Side-chain replacements in a nanobody against an Albimonas response regulator

The target was a response regulator receiver domain-containing protein from Albimonas: MTPIPLIALVDDDAPFLRAMESLMRALGWRAEGFSSAEGFLGSTARTEAACIVSDVQMPGMGGMELMRRLAAEGGGAPVILVTARTEARLDEEARAGGALCLLRKPVEPQALIDCVSRALDAA

The starting binder was this nanobody, numbered sequentially along its chain: QVQLVESGGGLVQAGGSLRLSCAASRRDSIILRMAWFRQAPGKEREFVAKIFWYSGYTTYGDSVKGRFTISRDKGKNTVYLQMDSLKPEDTAVYYCAAPAVSTGKSVFDLEEYWGQGTQVTVSS

Backbone model:
Amino acid sequence: MTPIPLIALVDDDAPFLRAMESLMRALGWRAEGFSSAEGFLGSTARTEAACIVSDVQMPGMGGMELMRRLAAEGGGAPVILVTARTEARLDEEARAGGALCLLRKPVEPQALIDCVSRALDAA
Amino acid sequence: QVQLVESGGGLVQAGGSLRLSCAASRRDSIILRMAWFRQAPGKEREFVAKIFWYSGYTTYGDSVKGRFTISRDKGKNTVYLQMDSLKPEDTAVYYCAAPAVSTGKSVFDLEEYWGQGTQVTVSS
């Protein structure tokens, strides 16, 4: 039996972060929320997480920079980006940066579930 | 909106087997996991087994571990409880329960839905 995977959730919107944590736990996964990219990077979840869900725009380090930083480390977990921005070119930027998915807020629960499931299958 | 309908209960001799089914119908909702609980007369409701819908992970109550098996058929939106080596102590009303989240806006409100229950009676 493999260990239950950890989903790291990074978003400065506390109510949304809590909702994502609850959803992941209701799906049977472990979840740990971080209010900043810096908090995530300073934690053991940086190496433990099987999947990272991050907001694109946050105070300090944003999600694109977080993803780029993790890619530079060589072999980080799959990254799913979430954004309230509407610019169509963000899809290509996210893909070019290595994101598994880019999801637009308000996030549809099925879309998030599908992306996380794909991330866990790829890991 | 989720509706759960249990079936498969009945009378069986000790040592026998039964298979319970919980069929789910849903509108604008995503089922996250399904679970079986049971309640014998005069006793508190007891957790029996659960299965997480997407991952397939299962857990069992200590009193049924090794004798009961939970499984799912995603195509039929149905969960099964295979009950083997039945004992008189397994006599109870068995309930199916499922937490679900509504689709639409990104409001992740979880609501738990319950079936009406199905009677299992194990004679000695």

All structures and binding outcomes described here are computer predictions, not measurements.

Trial 1 made the replacement S106->L in the binder's CDR3, and predicted affinity fell. The serine had rested against P106 in a target loop, whereas the leucine variant could not be placed on the target with confidence. A larger, greasier side chain may have been hard to accommodate beside that loop. The starting design remained the template, the best design so far and the basis for the next trial.

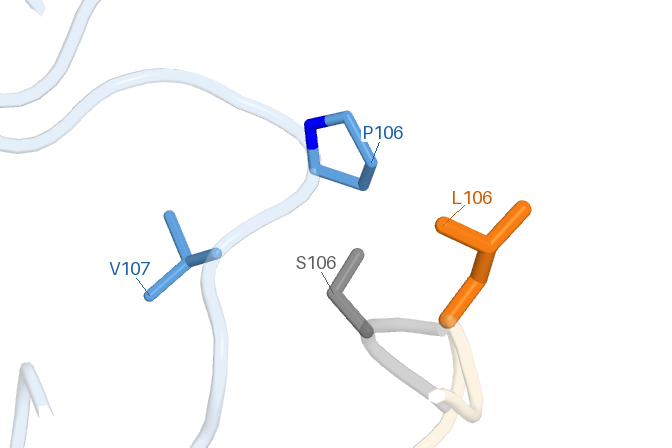
S106->L near target P106 and V107, with the old side chain in gray, the new one in orange and target residues in blue. Only one of the repeated predictions is pictured each time, with dashes for its possible hydrogen bonds; the discussion ignores those that don't recur across predictions.

Trial 2 tested L32->Y in CDR1, which was predicted to weaken binding. The leucine had lain against target L23, A26 and L27, a nonpolar patch on a helix. With tyrosine, no reliable binding arrangement emerged, suggesting that a rigid ring with a polar tip fitted this patch poorly. The leucine was kept.

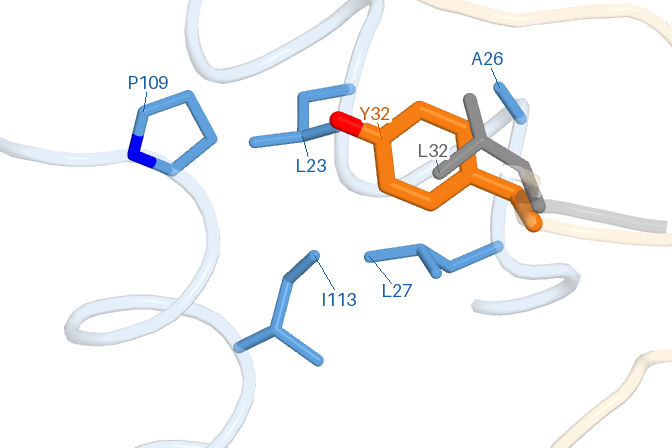
L32->Y laid onto the earlier design's pose, with target L23, A26, L27, P109 and I113.

In trial 3, I30->Y, also in CDR1, lowered predicted affinity. The isoleucine had packed against P109, Q110 and I113 on another target helix, and the variant's position on the target was uncertain. A compact aliphatic group probably suited that surface better than a long aromatic one. The template did not change.

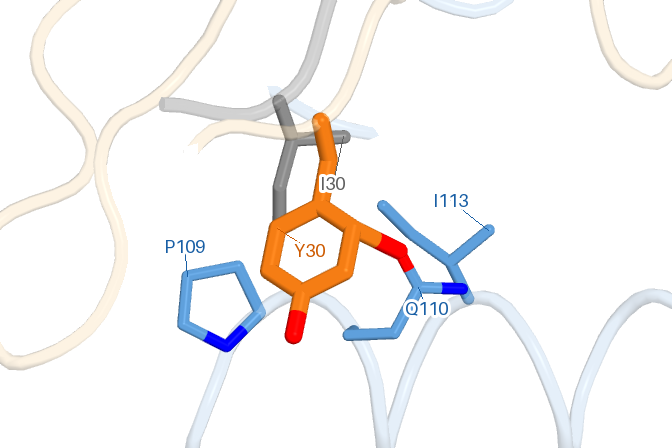
I30->Y beside target P109, Q110 and I113.

Trial 4 introduced S55->I in CDR2, and predicted affinity rose. The serine had only grazed target L27 and W29, while isoleucine packed against G28 and W29 in the loop following the helix. Glycine leaves the backbone exposed and tryptophan offers a broad nonpolar surface, so a larger hydrophobic side chain plausibly made better use of both. This variant became the template.

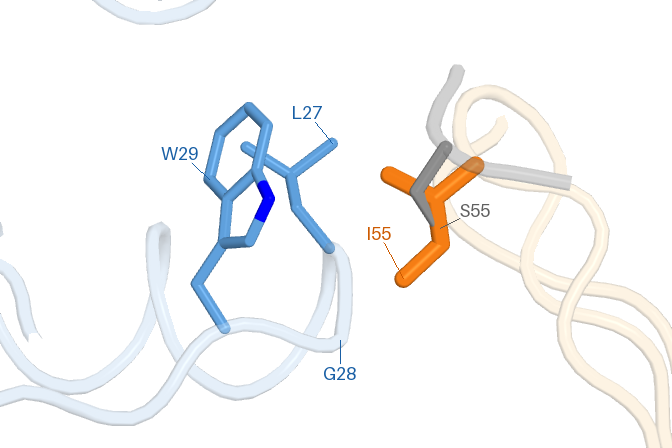
S55->I with target L27, G28 and W29.

The replacement in trial 5, L32->M in CDR1, was predicted to weaken binding. Methionine reached the same target residues as leucine, L23, A26 and L27, but the hydrogen bond from binder Y54 to target Q110 disappeared. Hydrophobicity alone thus seemed insufficient here, and leucine's branched shape may have helped seat the neighboring loop. Methionine was not adopted.

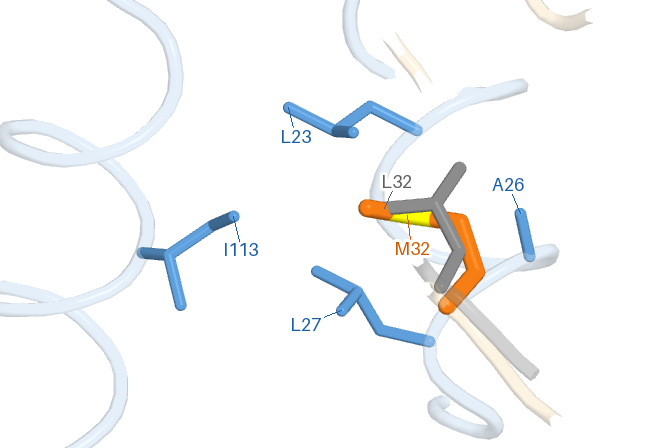
L32->M with target L23, A26, L27 and I113.

With F52->I in CDR2, trial 6 produced a large fall in predicted affinity. The phenylalanine had covered target A26, L27 and G28, where the helix ends, and without it the model found no convincing way to dock the binder. Isoleucine is also hydrophobic, so the ring's breadth and flatness were probably what mattered. The template kept F52.

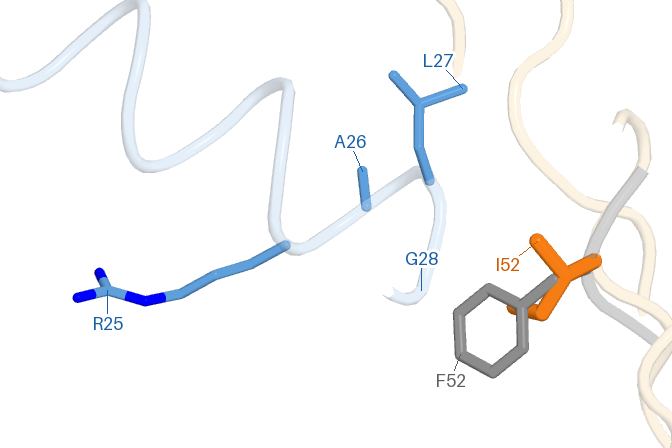
F52->I with target R25, A26, L27 and G28.

Trial 7 combined R33->Q/F108->L, in CDR1 and CDR3 respectively, and was predicted to strengthen binding greatly. Glutamine preserved arginine's hydrogen bond to the backbone of target A26, showing that this bond did not need a charged donor. Leucine retained phenylalanine's packing on target F16, A19, M20, L23 and P109 but no longer reached target V107 or L112. These contacts did not explain so large a gain, and neither replacement could be credited separately. Both entered the template.

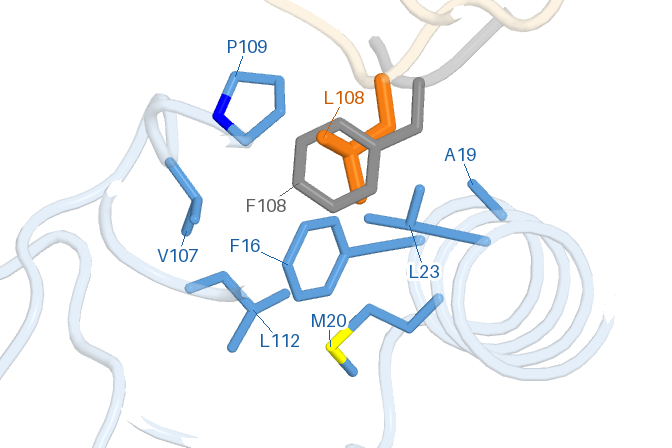
F108->L among target F16, A19, M20, L23, V107, P109 and L112.

Trial 8 changed CDR3 with L108->E/L110->V, and predicted affinity dropped sharply. Glutamate merely brushed target A19, leaving the hydrophobic pocket that leucine had occupied, and valine lost L110's contacts with target S22 and L23. Binder V107 moved against target L23 and P109, but binder V101 lost target L23, and binder Y54 lost its hydrogen bond to target Q110. A charge is costly to bury among nonpolar residues, although the shorter valine may also have contributed. The pair was discarded.

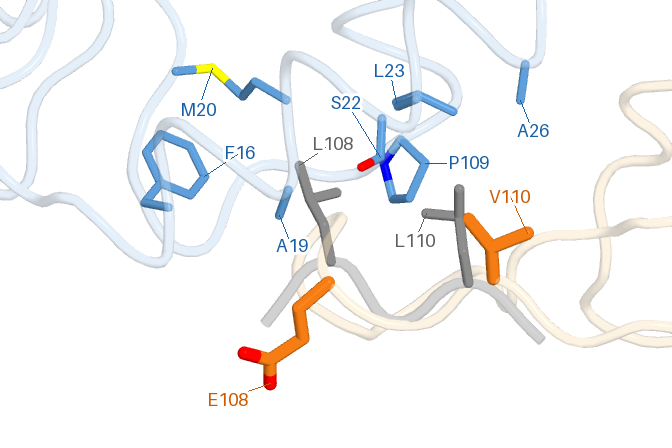
L108->E/L110->V with target F16, A19, M20, S22, L23, A26 and P109.

In trial 9, L32->Y/T103->A, in CDR1 and CDR3, was predicted to weaken binding substantially. In the template, L32 sat on target L23, A26 and L27, while T103 had only a glancing contact with target E108 and P109. The variant gave no dependable model of the complex. Tyrosine was the likelier cause, given its effect alone in trial 2, but a role for alanine could not be excluded. Neither was retained.

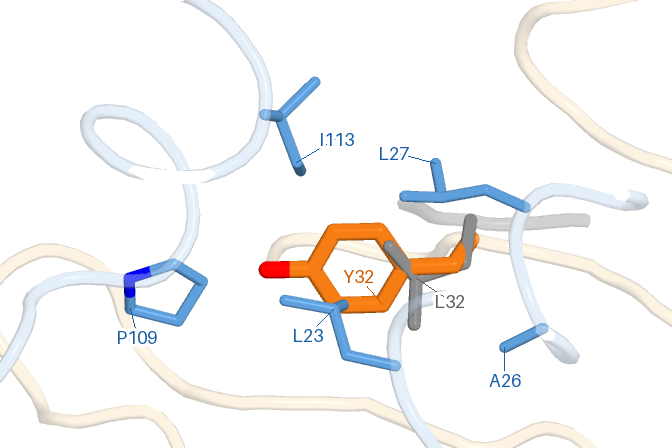
L32->Y with target L23, A26, L27, P109 and I113.

Predicted affinity fell steeply in trial 10, which paired Y54->F in CDR2 with L110->P in CDR3. Phenylalanine stayed on target L27 but lost I113 and, lacking a hydroxyl, the hydrogen bond to target Q110. Proline only skimmed target S22 and A26, where leucine had packed on S22 and L23.

The effects spread further. Binder S106 gained packing and a hydrogen bond with target P106, the bond being to its backbone, and binder D109 met target A19. Meanwhile, binder I30 lost target P109, binder I55 lost target W29, and the backbone of binder G104 lost its hydrogen bond to target E108. Proline's constrained backbone may have reshaped CDR3, though the two replacements could not be separated. The template stood.

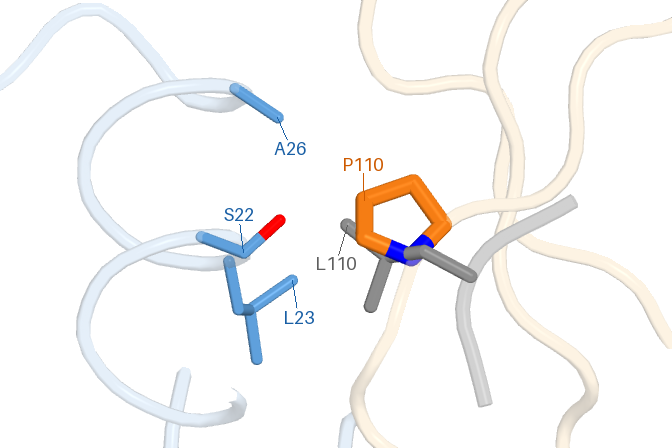
L110->P with target S22, L23 and A26.

Trial 11 tried K105->R/L108->I, both in CDR3, and binding was predicted to weaken. Lysine had hardly reached target P106, and arginine made no lasting contact. Isoleucine held on to target A19 and L23 but gave up F16, M20 and P109, although binder I30 gained contact with target I113. Isoleucine branches closer to the backbone than leucine, which may have kept it from reaching as far into the pocket. Neither replacement was carried forward.

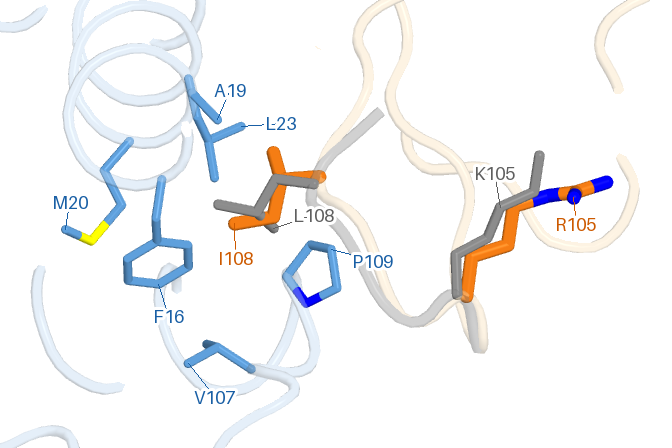
K105->R/L108->I with target F16, A19, M20, L23, V107 and P109.

For Y54->F/L108->F, the CDR2 and CDR3 pair of trial 12, predicted affinity declined. F54 again touched target L27 without tyrosine's packing on I113 or hydrogen bond to Q110. The restored F108 added target V107 and L112 to leucine's contacts, while binder L110 lost target L23. Wider contact in the pocket therefore did not ensure a better design, but the cost could have come from either position. The template was unchanged.

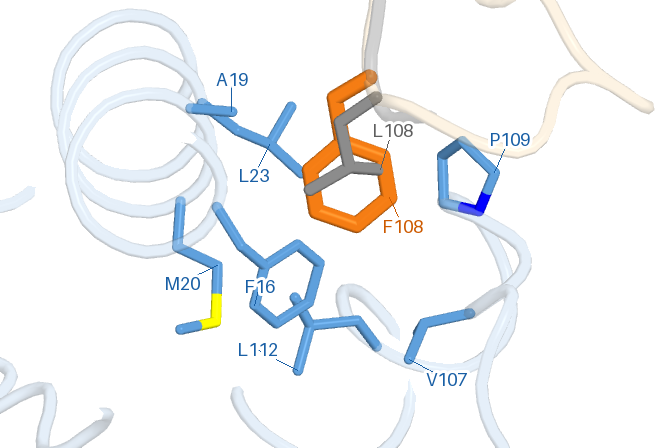
L108->F among target F16, A19, M20, L23, V107, P109 and L112.

Trial 13 made the CDR3 replacement S106->T, which lowered predicted affinity. Serine now lay only loosely against target P106, and threonine packed on it more closely, but binder L108 lost target F16 and L23. The extra methyl group apparently bought a peripheral contact at the expense of the pocket. As in trial 1, enlarging this residue did not pay, and serine stayed.

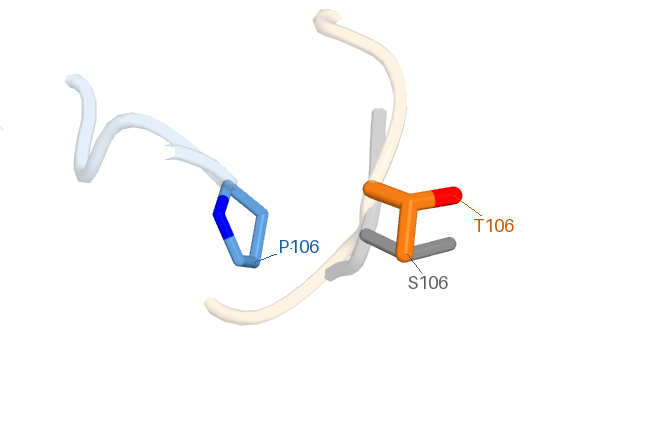
S106->T beside target P106.

Trial 14 joined L32->F in CDR1 with Y57->R in CDR2, and the predicted loss of affinity was large. L32 had packed on target L23, A26 and L27, whereas Y57, which touched target I4 in the starting design, no longer had a stable contact. The variant could not be docked reliably. Another ring at binder position 32 was a plausible cause, though this trial alone could not establish that. The pair was set aside.

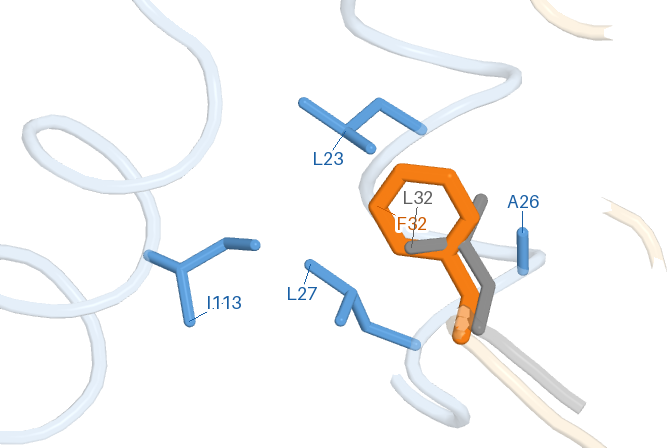
L32->F with target L23, A26, L27 and I113.

In trial 15, F52->E/K105->F, in CDR2 and CDR3, was predicted to weaken binding severely. F52 had covered target A26, L27 and G28, while K105 made only slight contact with target P106. No trustworthy pose was found for the variant. Putting a carboxylate in place of a well-packed ring was probably damaging, although the new ring in CDR3 might have added to the effect. The template was retained.

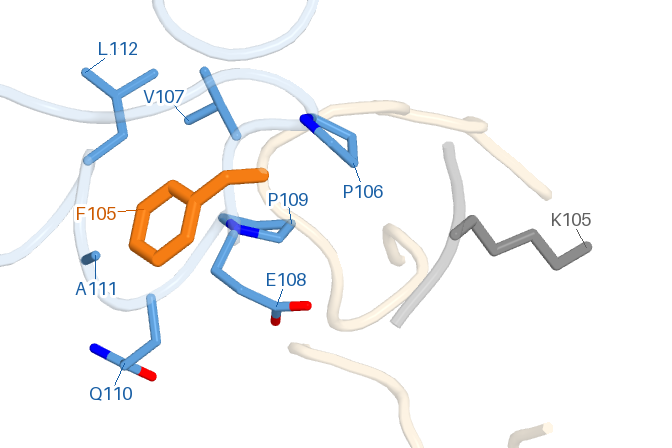
K105->F laid onto the earlier design's pose, with target residues P106 through L112.

Trial 16 tested Y57->R alone in CDR2, and predicted affinity rose. Where tyrosine had no consistent partner, arginine packed against target I4 and G28 and formed a hydrogen bond to the G28 backbone. Its long, flexible chain and terminal hydrogen-bond donors seemed well suited to reaching this loop. The result also pointed to L32->F as the main problem in trial 14. R57 joined the template.

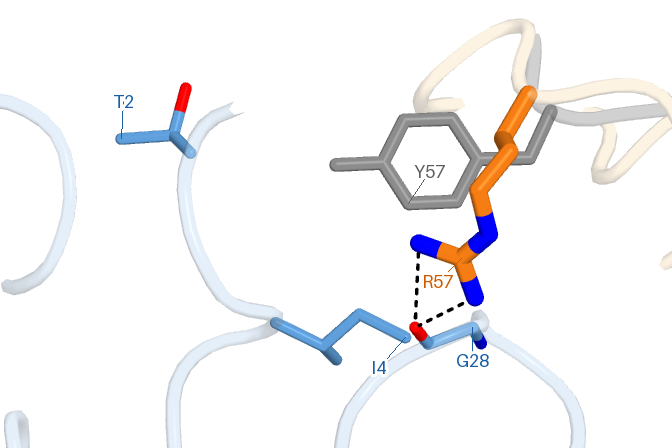
Y57->R with target T2, I4 and G28.

Trial 17 made two CDR2 replacements, F52->N/Y54->H, and predicted affinity fell markedly. F52 had lain over target A26, L27 and G28, and Y54 had packed on target L27 and I113 while hydrogen-bonding to Q110. With smaller, more polar residues at both positions, the binder's placement became uncertain. Lost nonpolar coverage was a likely reason, though its division between the two was unknown. Neither was kept.

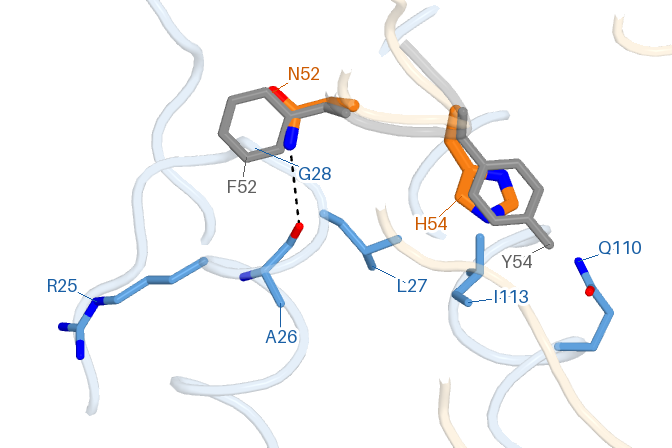
F52->N/Y54->H with target R25, A26, L27, G28, Q110 and I113.

The best design overall came from trial 16 and carried R33->Q/S55->I/Y57->R/F108->L. It had a confidently modelled interface and was predicted to bind far more strongly than the starting nanobody.

Its sequence was: QVQLVESGGGLVQAGGSLRLSCAASRRDSIILQMAWFRQAPGKEREFVAKIFWYIGRTTYGDSVKGRFTISRDKGKNTVYLQMDSLKPEDTAVYYCAAPAVSTGKSVLDLEEYWGQGTQVTVSS

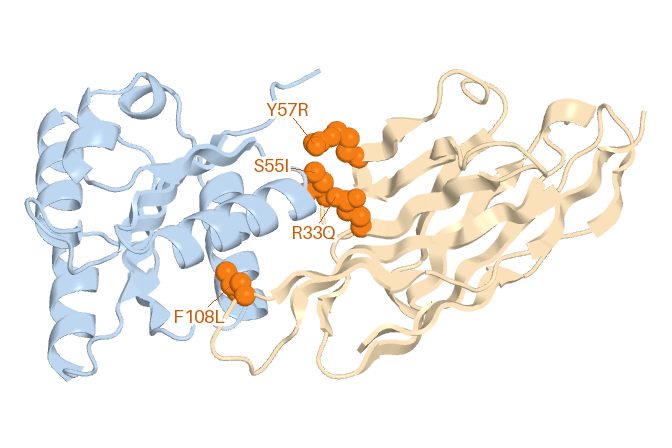
The whole final complex, with the target in pale blue, the binder in pale orange and side chains that differ from the start as orange spheres.

For this target, the predictions favored closely fitted hydrophobic side chains on the helices. The best binder had leucine at 32 against target L23, A26 and L27, a flat aromatic ring at 52 over target A26, L27 and G28, and isoleucine at 30 against target P109 and Q110. Leucine at binder position 108 occupied the pocket of target F16, A19, M20, L23 and P109, although its benefit was never isolated from that of glutamine at 33. Binder V101 and L110 added packing nearby.

Around this core, the predictions favored a branched hydrophobic residue at binder position 55 for target G28 and W29, and arginine at 57 for target I4 and the G28 backbone. Each helped on its own, at a position that had been making little contact. The favored design also kept hydrogen bonds from binder Q33 to the target A26 backbone, from binder Y54 to target Q110, and from the binder G104 backbone to target E108.

The predictions argued against rings or methionine at binder position 32, tyrosine at 30, removing the ring at 52, and enlarging the serine at 106. On the weaker evidence of paired replacements, they also disfavored glutamate or isoleucine at 108, valine or proline at 110, and giving up the tyrosine at 54.